Varying a minibinder against the bacterial ribonuclease P protein

The target is the protein component of bacterial ribonuclease P: MKFLSPMGNRLPRHCRIVKKADFKQAFSKGITRKTKHLKAVIYPTGGEWSRIGLAVSRKVGNAVQRNRLKRRLREIFRLQRDLAPEVRDIIFIPRPGCAALAYETIADEAQSLIAIEIAQRSR

The starting binder is: FRPERLAKYFELDGGGSASEVGEIMLSVLKEYLREAGIELDEEELYRAYRAFMRFFFPDFLEE

Computed backbone of the complex, before any changes:
Amino acid sequence: MKFLSPMGNRLPRHCRIVKKADFKQAFSKGITRKTKHLKAVIYPTGGEWSRIGLAVSRKVGNAVQRNRLKRRLREIFRLQRDLAPEVRDIIFIPRPGCAALAYETIADEAQSLIAIEIAQRSR
Amino acid sequence: FRPERLAKYFELDGGGSASEVGEIMLSVLKEYLREAGIELDEEELYRAYRAFMRFFFPDFLEE
């Protein structure tokens, strides 16, 4: 049995969306949901692992702020990914003010997007 | 037009040049248009691309 607490390096590289084709697929076929400070593109994949992608505007903050936000979102995802109702790719797109939030506020918003049920689109 | 001009303001995890990001987003838009049966000339496509980018990144694009 491993530690119950999270380990900082336990989000494997295969749980990160990094291939351009994977970003394209999520943007093409995914469904958009948002909270006050986050937007997410969510795509059920049928794969082995839910994955996190990050699309961050340079206007969200300076490089230090953006890198910290990315680390926080990956850590939140690592801790909460089992809340997803099915294996899914999630691309987080931070909105203005996100980089200035307390960790717990970012975590609450991200959790709601990780766990959200996605219904059939009516479009 | 040059899709990388709007894409340069955004970073994808895993990296990528503005040209690659722009091509990804333009190809997504073209797929949507094809599925809808919509044909656009180049000027119309540019306007649609700008609107499309504002849909995903509304708070950070101005044109």
């Amino acid at each position: 049995m491993k530690f119950l607490s999270p380990m900082g390096n336990r989000l494997p590289r295969h749980c990160r969306i990094v291939k351009k084709a994977d970003f394209k697929q999520a943007f093409s076929k995914g469904i958009t949901r948002k909270t006050k400070h986050l937007k997410a593109v969510i795509y059920p994949t049928g794969g082995e692992w839910s994955r996190i992608g990050l699309a961050v505007s340079r206007k969200v903050g300076n490089a230090v702020q953006r890198n910290r936000l990315k680390r926080r979102l990956r850590e939140i995802f690592r801790l909460q990914r089992d809340l997803a109702p099915e294996v899914r790719d999630i691309i987080f797109i931070p909105r203005p003010g996100c980089a200035a939030l307390a960790y717990e506020t970012i975590a609450d918003e991200a959790q709601s997007l990780i766990a959200i049920e996605i219904a059939q689109r009516s479009r | 037009f040059r899709p990388e001009r709007l894409a340069k303001y955004f970073e994808l995890d895993g990296g990528g040049s503005a040209s690659e990001v722009g091509e990804i987003m333009l190809s997504v838009l073209k797929e949507y248009l094809r599925e809808a049966g919509i044909e656009l000339d180049e000027e119309e496509l540019y306007r649609a691309y700008r609107a499309f980018m504002r849909f995903f990144f509304p708070d950070f694009l101005e044109e």

All structures and effects on binding described here come from computation, not experiment.

Problem: What happens on changing tyrosine 9 to proline in the binder's first helix?

Solution: Predicted affinity holds steady, and the starting binder remains the parent sequence, the best design so far. Proline keeps the backbone hydrogen bond to target Arg58, suggesting that the tyrosine ring contributes little.

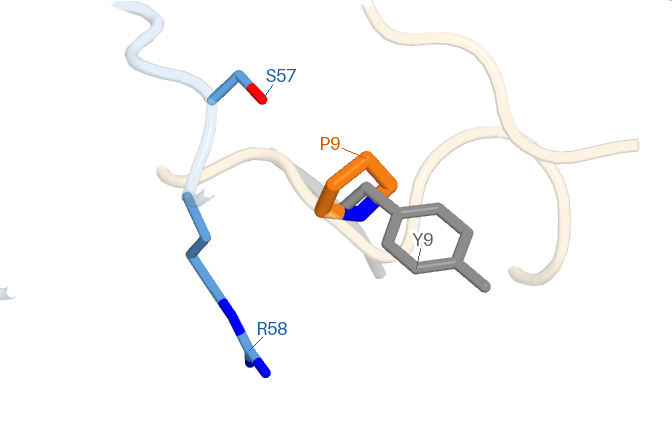
Tyrosine 9 to proline, with the old side chain gray, the new one orange, and target Ser57 and Arg58 blue. The close-ups each come from a single predicted structure, whose polar contacts are dashed; the discussion ignores those that don't recur across predictions.

Problem: How does glutamate 11 to tyrosine fare in the binder's strand?

Solution: It ranks about the same and is not kept. Salt bridges to target Arg58, Arg66 and Lys70 give way to packing against both arginines and a hydrogen bond to Arg58, which may compensate. The backbone bond to target Val56 persists.

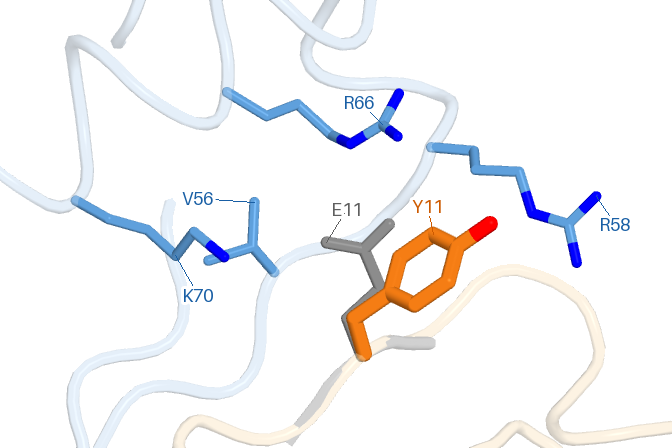
Glutamate 11 to tyrosine, beside target Val56, Arg58, Arg66 and Lys70.

Problem: What follows from phenylalanine 60 to leucine in the binder's tail?

Solution: Predicted binding is similar, so the parent sequence stands. Phenylalanine lies against target Ser57, Lys59, Val60, Arg95 and Pro96, whereas leucine only grazes Lys59. The contacts do not explain why this costs so little.

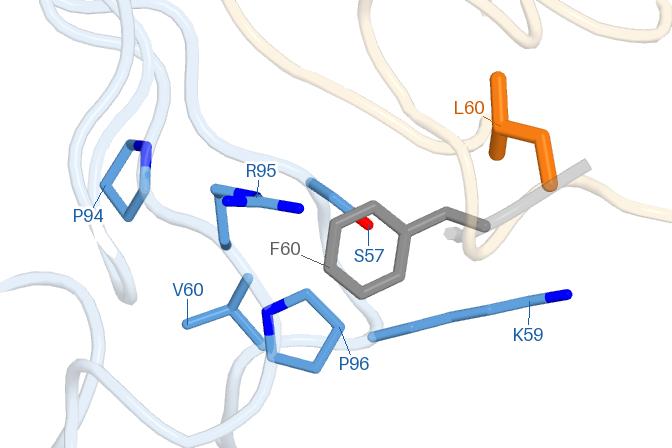
Phenylalanine 60 to leucine, near target Ser57, Lys59, Val60, Arg95 and Pro96.

Problem: What if aspartate 13 to glycine and phenylalanine 57 to aspartate, both in loops, accompany phenylalanine 56 to histidine in the third helix?

Solution: The design ranks far lower, cannot be placed reliably on the target, and is dropped. In the parent sequence, Asp13 forms salt bridges with target Arg16 and Arg74, while the phenylalanines cover target Phe27, Val41 and Ile93. Losing either charge pairing or hydrophobic cover could be responsible.

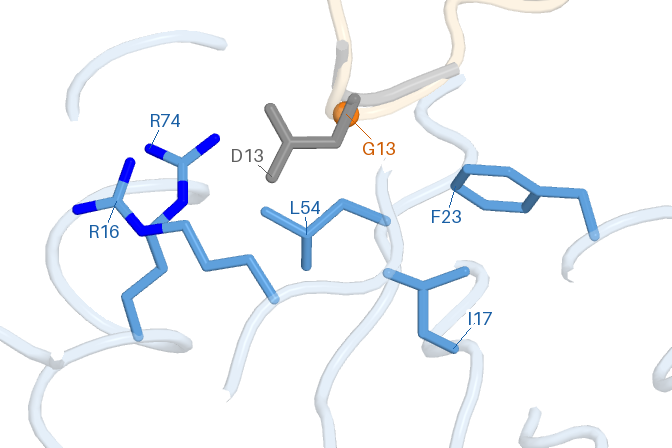
Aspartate 13 to glycine, with target Arg16, Leu54 and Arg74.

Problem: What does glycine 16 to tyrosine do in the loop after the strand?

Solution: Predicted affinity increases, and the change enters the parent sequence. Glycine has no lasting contact, but tyrosine rests against target Val18, Lys20 and Phe23 and hydrogen-bonds to the backbones of Val18 and Lys20. A ring with a polar tip appears to suit this mixed surface.

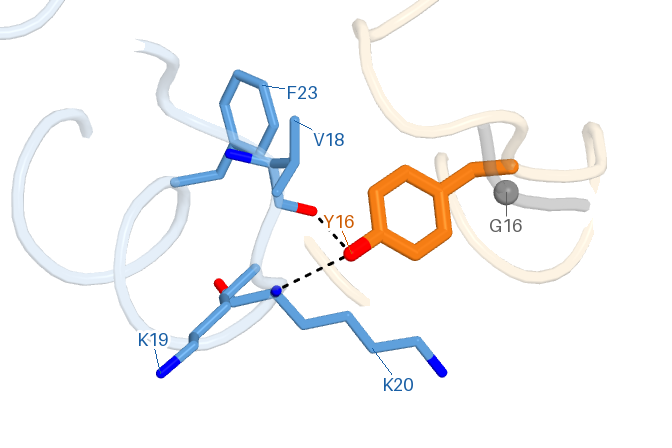
Glycine 16 to tyrosine, beside target Val18, Lys19, Lys20 and Phe23.

Problem: How does the third helix take phenylalanine 55 to aspartate?

Solution: The modelled interaction gets much weaker, so phenylalanine stays. It packs against target Thr32 and hydrogen-bonds through its backbone to target Lys39, while aspartate merely brushes Lys39. A nearby positive charge seems a poor substitute for those contacts.

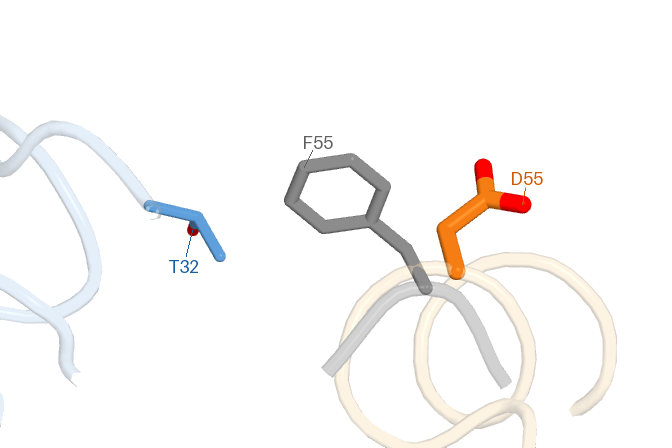
Phenylalanine 55 to aspartate, next to target Thr32.

Problem: Back in the strand, what about glutamate 11 to valine?

Solution: Predicted affinity decreases sharply, and the change is discarded. Valine retains the backbone bond to target Val56 and packing against target Arg58, but the salt bridges vanish. Unlike tyrosine, this short, nonpolar side chain probably offers little in exchange.

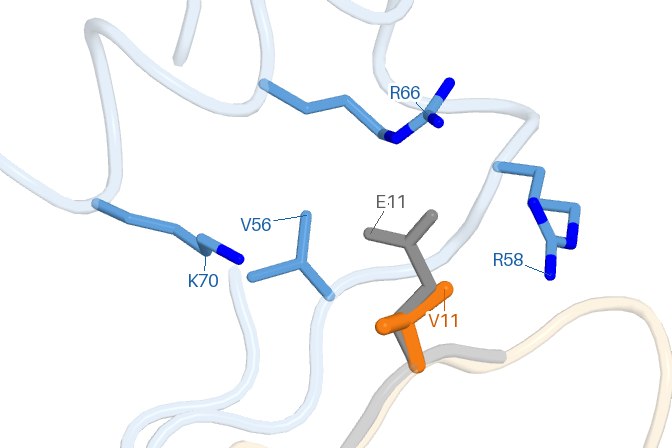
Glutamate 11 to valine, with target Val56, Arg58, Arg66 and Lys70.

Problem: What is the effect of valine 28 to alanine in the second helix?

Solution: The modelled interface improves greatly, and alanine is carried forward. Both residues touch target Lys24, Phe27 and Ser28, but their neighbours adjust: binder Ile24 trades target Lys24 for Phe23, and binder Ser27 and Glu31 now reach that lysine. The smaller side chain may let the helix settle more snugly.

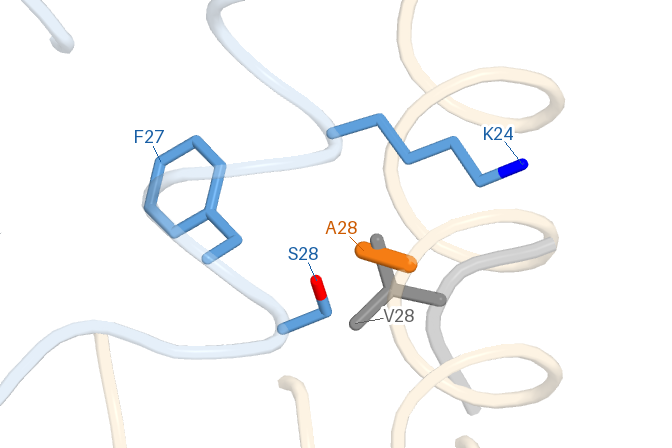
Valine 28 to alanine, facing target Lys24, Phe27 and Ser28.

Problem: Where does glutamate 11 to phenylalanine rank?

Solution: It ranks lower, leaving glutamate in place. The backbone bond survives and the ring lies against target Arg58 and Arg66, but the salt bridges are gone. Phenylalanine lacks tyrosine's hydroxyl, which may matter among these charged groups.

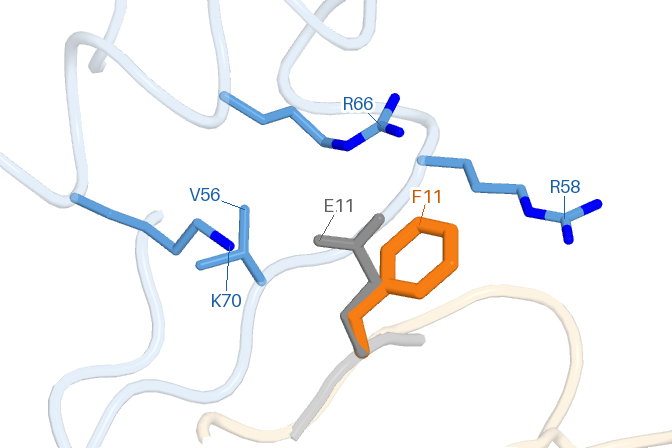
Glutamate 11 to phenylalanine, near target Val56, Arg58, Arg66 and Lys70.

Problem: What comes of tyrosine 32 to lysine in the second helix?

Solution: Predicted binding hardly moves, and tyrosine is retained. Packing against target Ser28 becomes a hydrogen bond to its backbone, apparently an even trade.

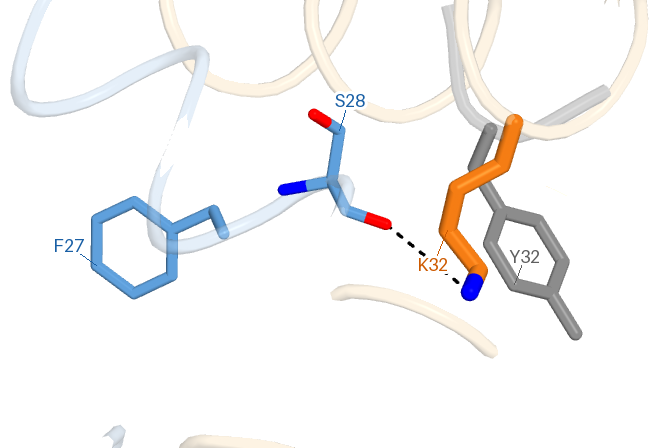
Tyrosine 32 to lysine, beside target Phe27 and Ser28.

Problem: How does the strand respond to leucine 12 to lysine?

Solution: Predicted binding is far weaker, with no dependable placement of the binder, so leucine stays. It sits against target Phe23, Phe27 and Ala55, a hydrophobic patch where burying a charge is likely to be costly.

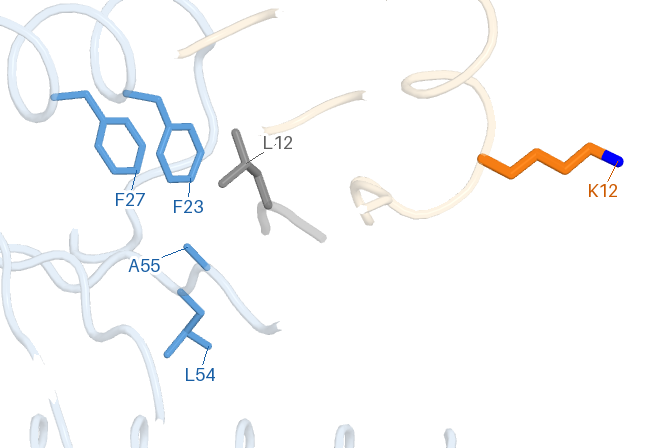
Leucine 12 to lysine, overlaid on the earlier design's pose, with target Phe23, Phe27, Leu54 and Ala55.

Problem: This round combines phenylalanine 10 to valine in the strand with phenylalanine 60 to leucine and leucine 61 to proline in the tail. What results?

Solution: The modelled interaction gets stronger, and all three join the parent sequence. Val10 only skims target Ser57, where phenylalanine packs, position 60 gives up its contacts, and position 61, previously free, grazes target Lys59. Binder Asp59 leaves target Arg95 and Pro96 to hydrogen-bond with Ser57 and lean on Lys59. The rearranged tail may help, but no single change can take the credit.

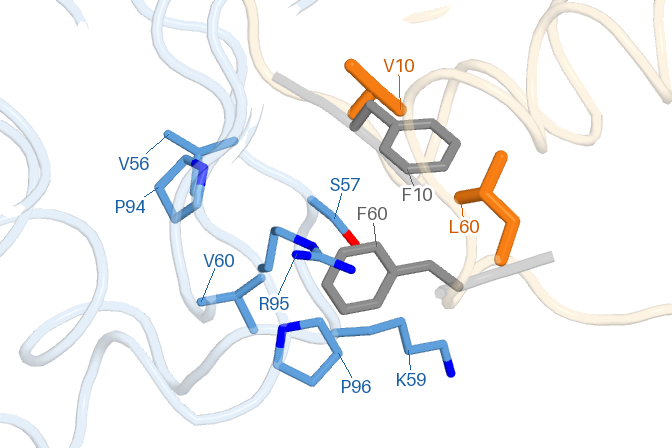
Phenylalanine 60 to leucine and phenylalanine 10 to valine, with target Val56, Ser57, Lys59 and Arg95.

Problem: What happens with phenylalanine 52 to tyrosine in the third helix?

Solution: The ranking is essentially unchanged, as is the parent sequence. A hydrogen bond to the backbone of target Phe27 replaces packing against that residue, seemingly with similar value.

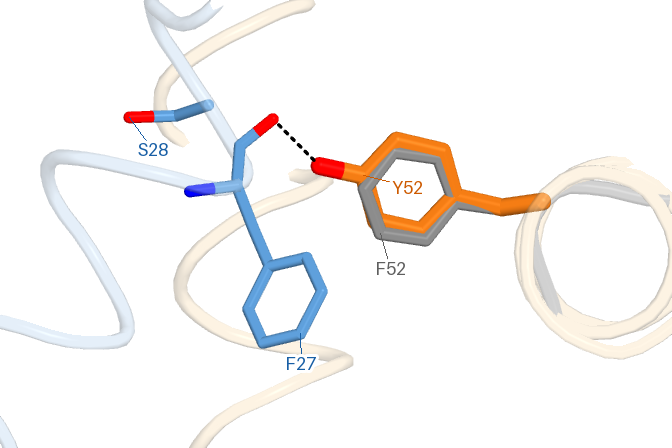
Phenylalanine 52 to tyrosine, near target Phe27 and Ser28.

Problem: How do leucine 12 to phenylalanine, tyrosine 16 to phenylalanine and, in the second helix, glutamate 35 to leucine fare together?

Solution: Predicted affinity stays about level, and none is adopted. Phe12 covers the same hydrophobic patch as leucine. Phe16 keeps the ring packing without tyrosine's hydrogen bonds, and Leu35 rests against target Lys29 in place of a salt bridge. Each could be neutral, or their effects could cancel.

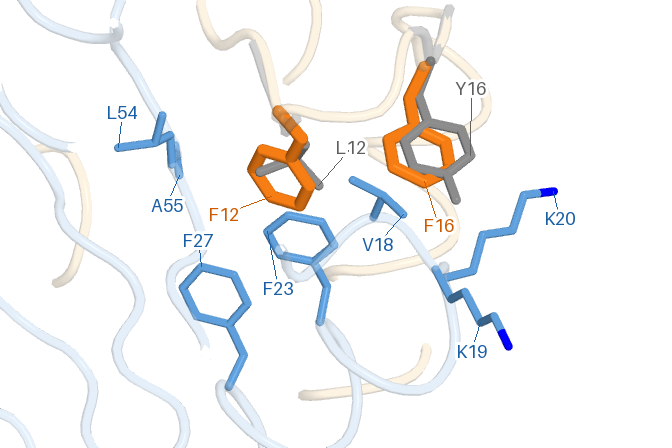
Tyrosine 16 to phenylalanine and leucine 12 to phenylalanine, with target Val18, Lys20, Phe23, Phe27 and Ala55.

Problem: What about tyrosine 16 to arginine, glutamate 35 to tryptophan and phenylalanine 56 to serine in one round?

Solution: The modelled interface deteriorates, and the set is dropped. Arg16 in the binder still bonds to the backbone of target Val18 but lacks the ring's packing. Trp35 meets target Ser122 and Arg123 instead of Lys29, and Ser56 gives up close packing against target Phe27, Val41 and Ile93. Reduced hydrophobic contact is a plausible cause, though the changes cannot be separated.

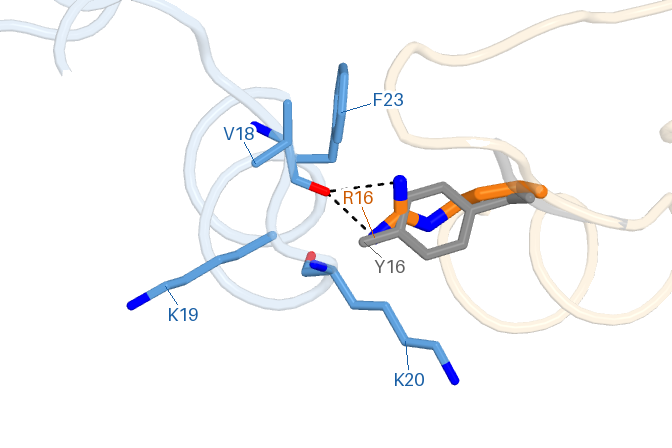
Tyrosine 16 to arginine, beside target Val18, Lys19, Lys20 and Phe23.

Problem: What does alanine 28 to aspartate do?

Solution: Predicted affinity decreases steeply and the binder's position becomes uncertain, so alanine remains. It fits against target Lys24, Phe27 and Ser28, where a larger, charged group probably lacks both room and access to water.

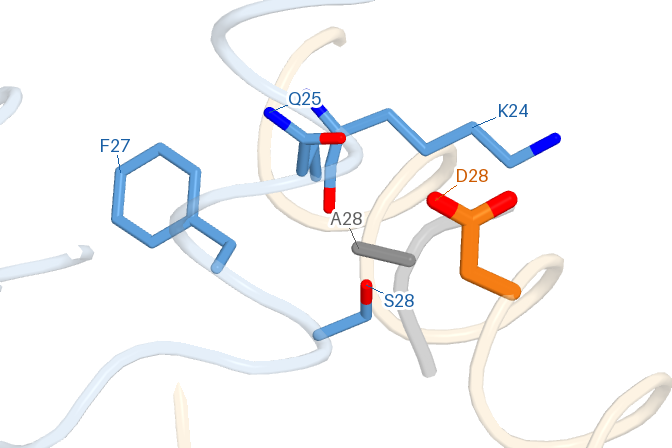
Alanine 28 to aspartate, overlaid on the earlier design's pose, with target Lys24, Phe27 and Ser28.

Problem: How does tyrosine 16 to histidine compare with the parent sequence?

Solution: The two rank alike, and tyrosine stays. Histidine keeps the bond to target Val18's backbone and packing against target Lys20, which may suffice without tyrosine's other contacts.

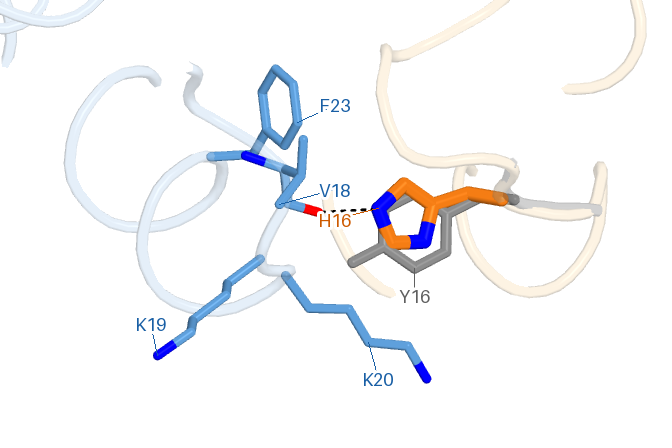
Tyrosine 16 to histidine, near target Val18, Lys19, Lys20 and Phe23.

Problem: What follows from leucine 12 to methionine?

Solution: The modelled interaction is about as strong, and the change is not kept. Methionine loses target Ala55 but still covers Phe23 and Phe27, suggesting that hydrophobic character matters more here than exact shape.

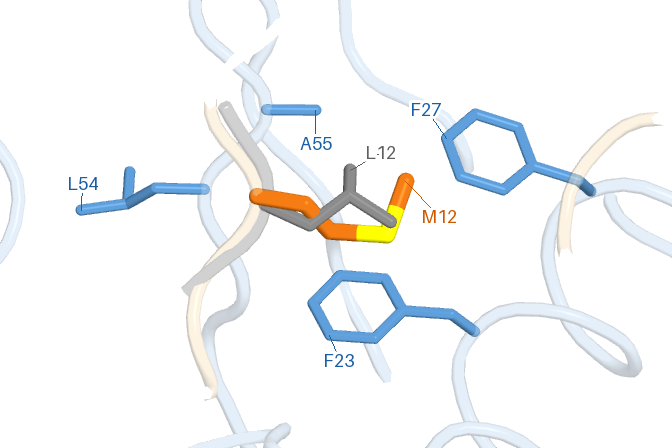
Leucine 12 to methionine, with target Phe23, Phe27, Leu54 and Ala55.

Problem: What is the effect of glutamate 11 to lysine?

Solution: Predicted binding is much the same, and glutamate remains. Lysine keeps the backbone bond to target Val56 but loses the salt bridges and brings a positive charge near target Arg58. The contacts do not account for this tolerance, though glutamate, tyrosine and lysine all have polar ends that valine and phenylalanine lack.

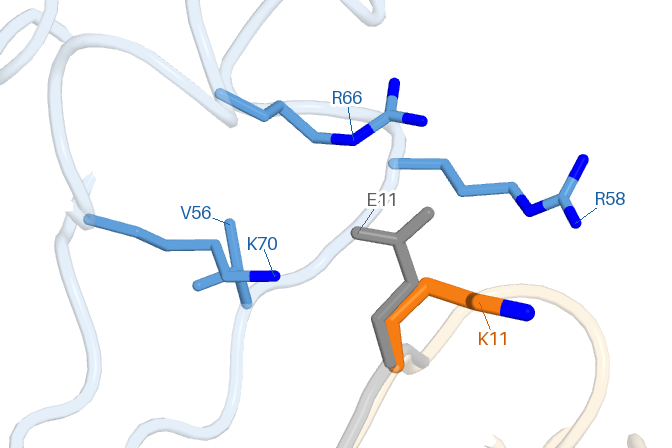
Glutamate 11 to lysine, beside target Val56, Arg58, Arg66 and Lys70.

The best design overall ranks far higher than the start. It carries phenylalanine 10 to valine, glycine 16 to tyrosine, valine 28 to alanine, phenylalanine 60 to leucine and leucine 61 to proline, and its interface is predicted with confidence.

Its sequence is: FRPERLAKYVELDGGYSASEVGEIMLSALKEYLREAGIELDEEELYRAYRAFMRFFFPDLPEE

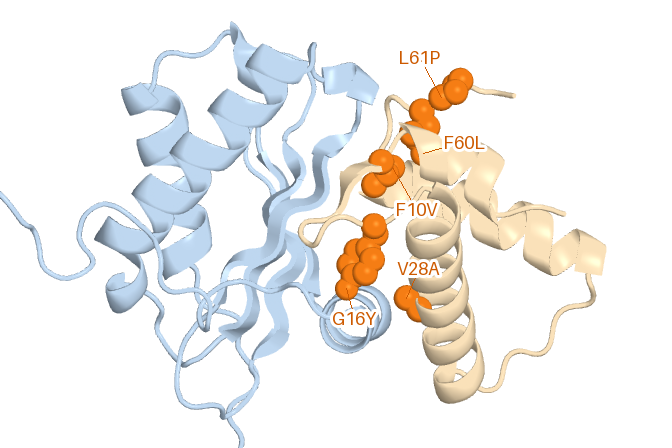
The final complex, with the target pale blue, the binder pale orange, and side chains that differ from the start as orange spheres.

The predictions favor a binder that pairs its backbone with target Leu54, Val56 and Arg58 and covers the hydrophobic surface around target Phe23 and Phe27. On the binder, this means a hydrophobic residue at 12, a ring such as tyrosine at 16, and a small alanine at 28. Position 11 appears to need a polar end, though not necessarily a negative charge, while the tail can do without a ring at 60. Phe55 is worth keeping, as are Asp13, facing the target's arginines, and the hydrophobic Phe56 and Phe57, although evidence for those last three comes only from combined changes. The predictions disfavor valine or phenylalanine at 11, extra bulk at 28, and charged replacements such as lysine at 12 or aspartate at 28 or 55.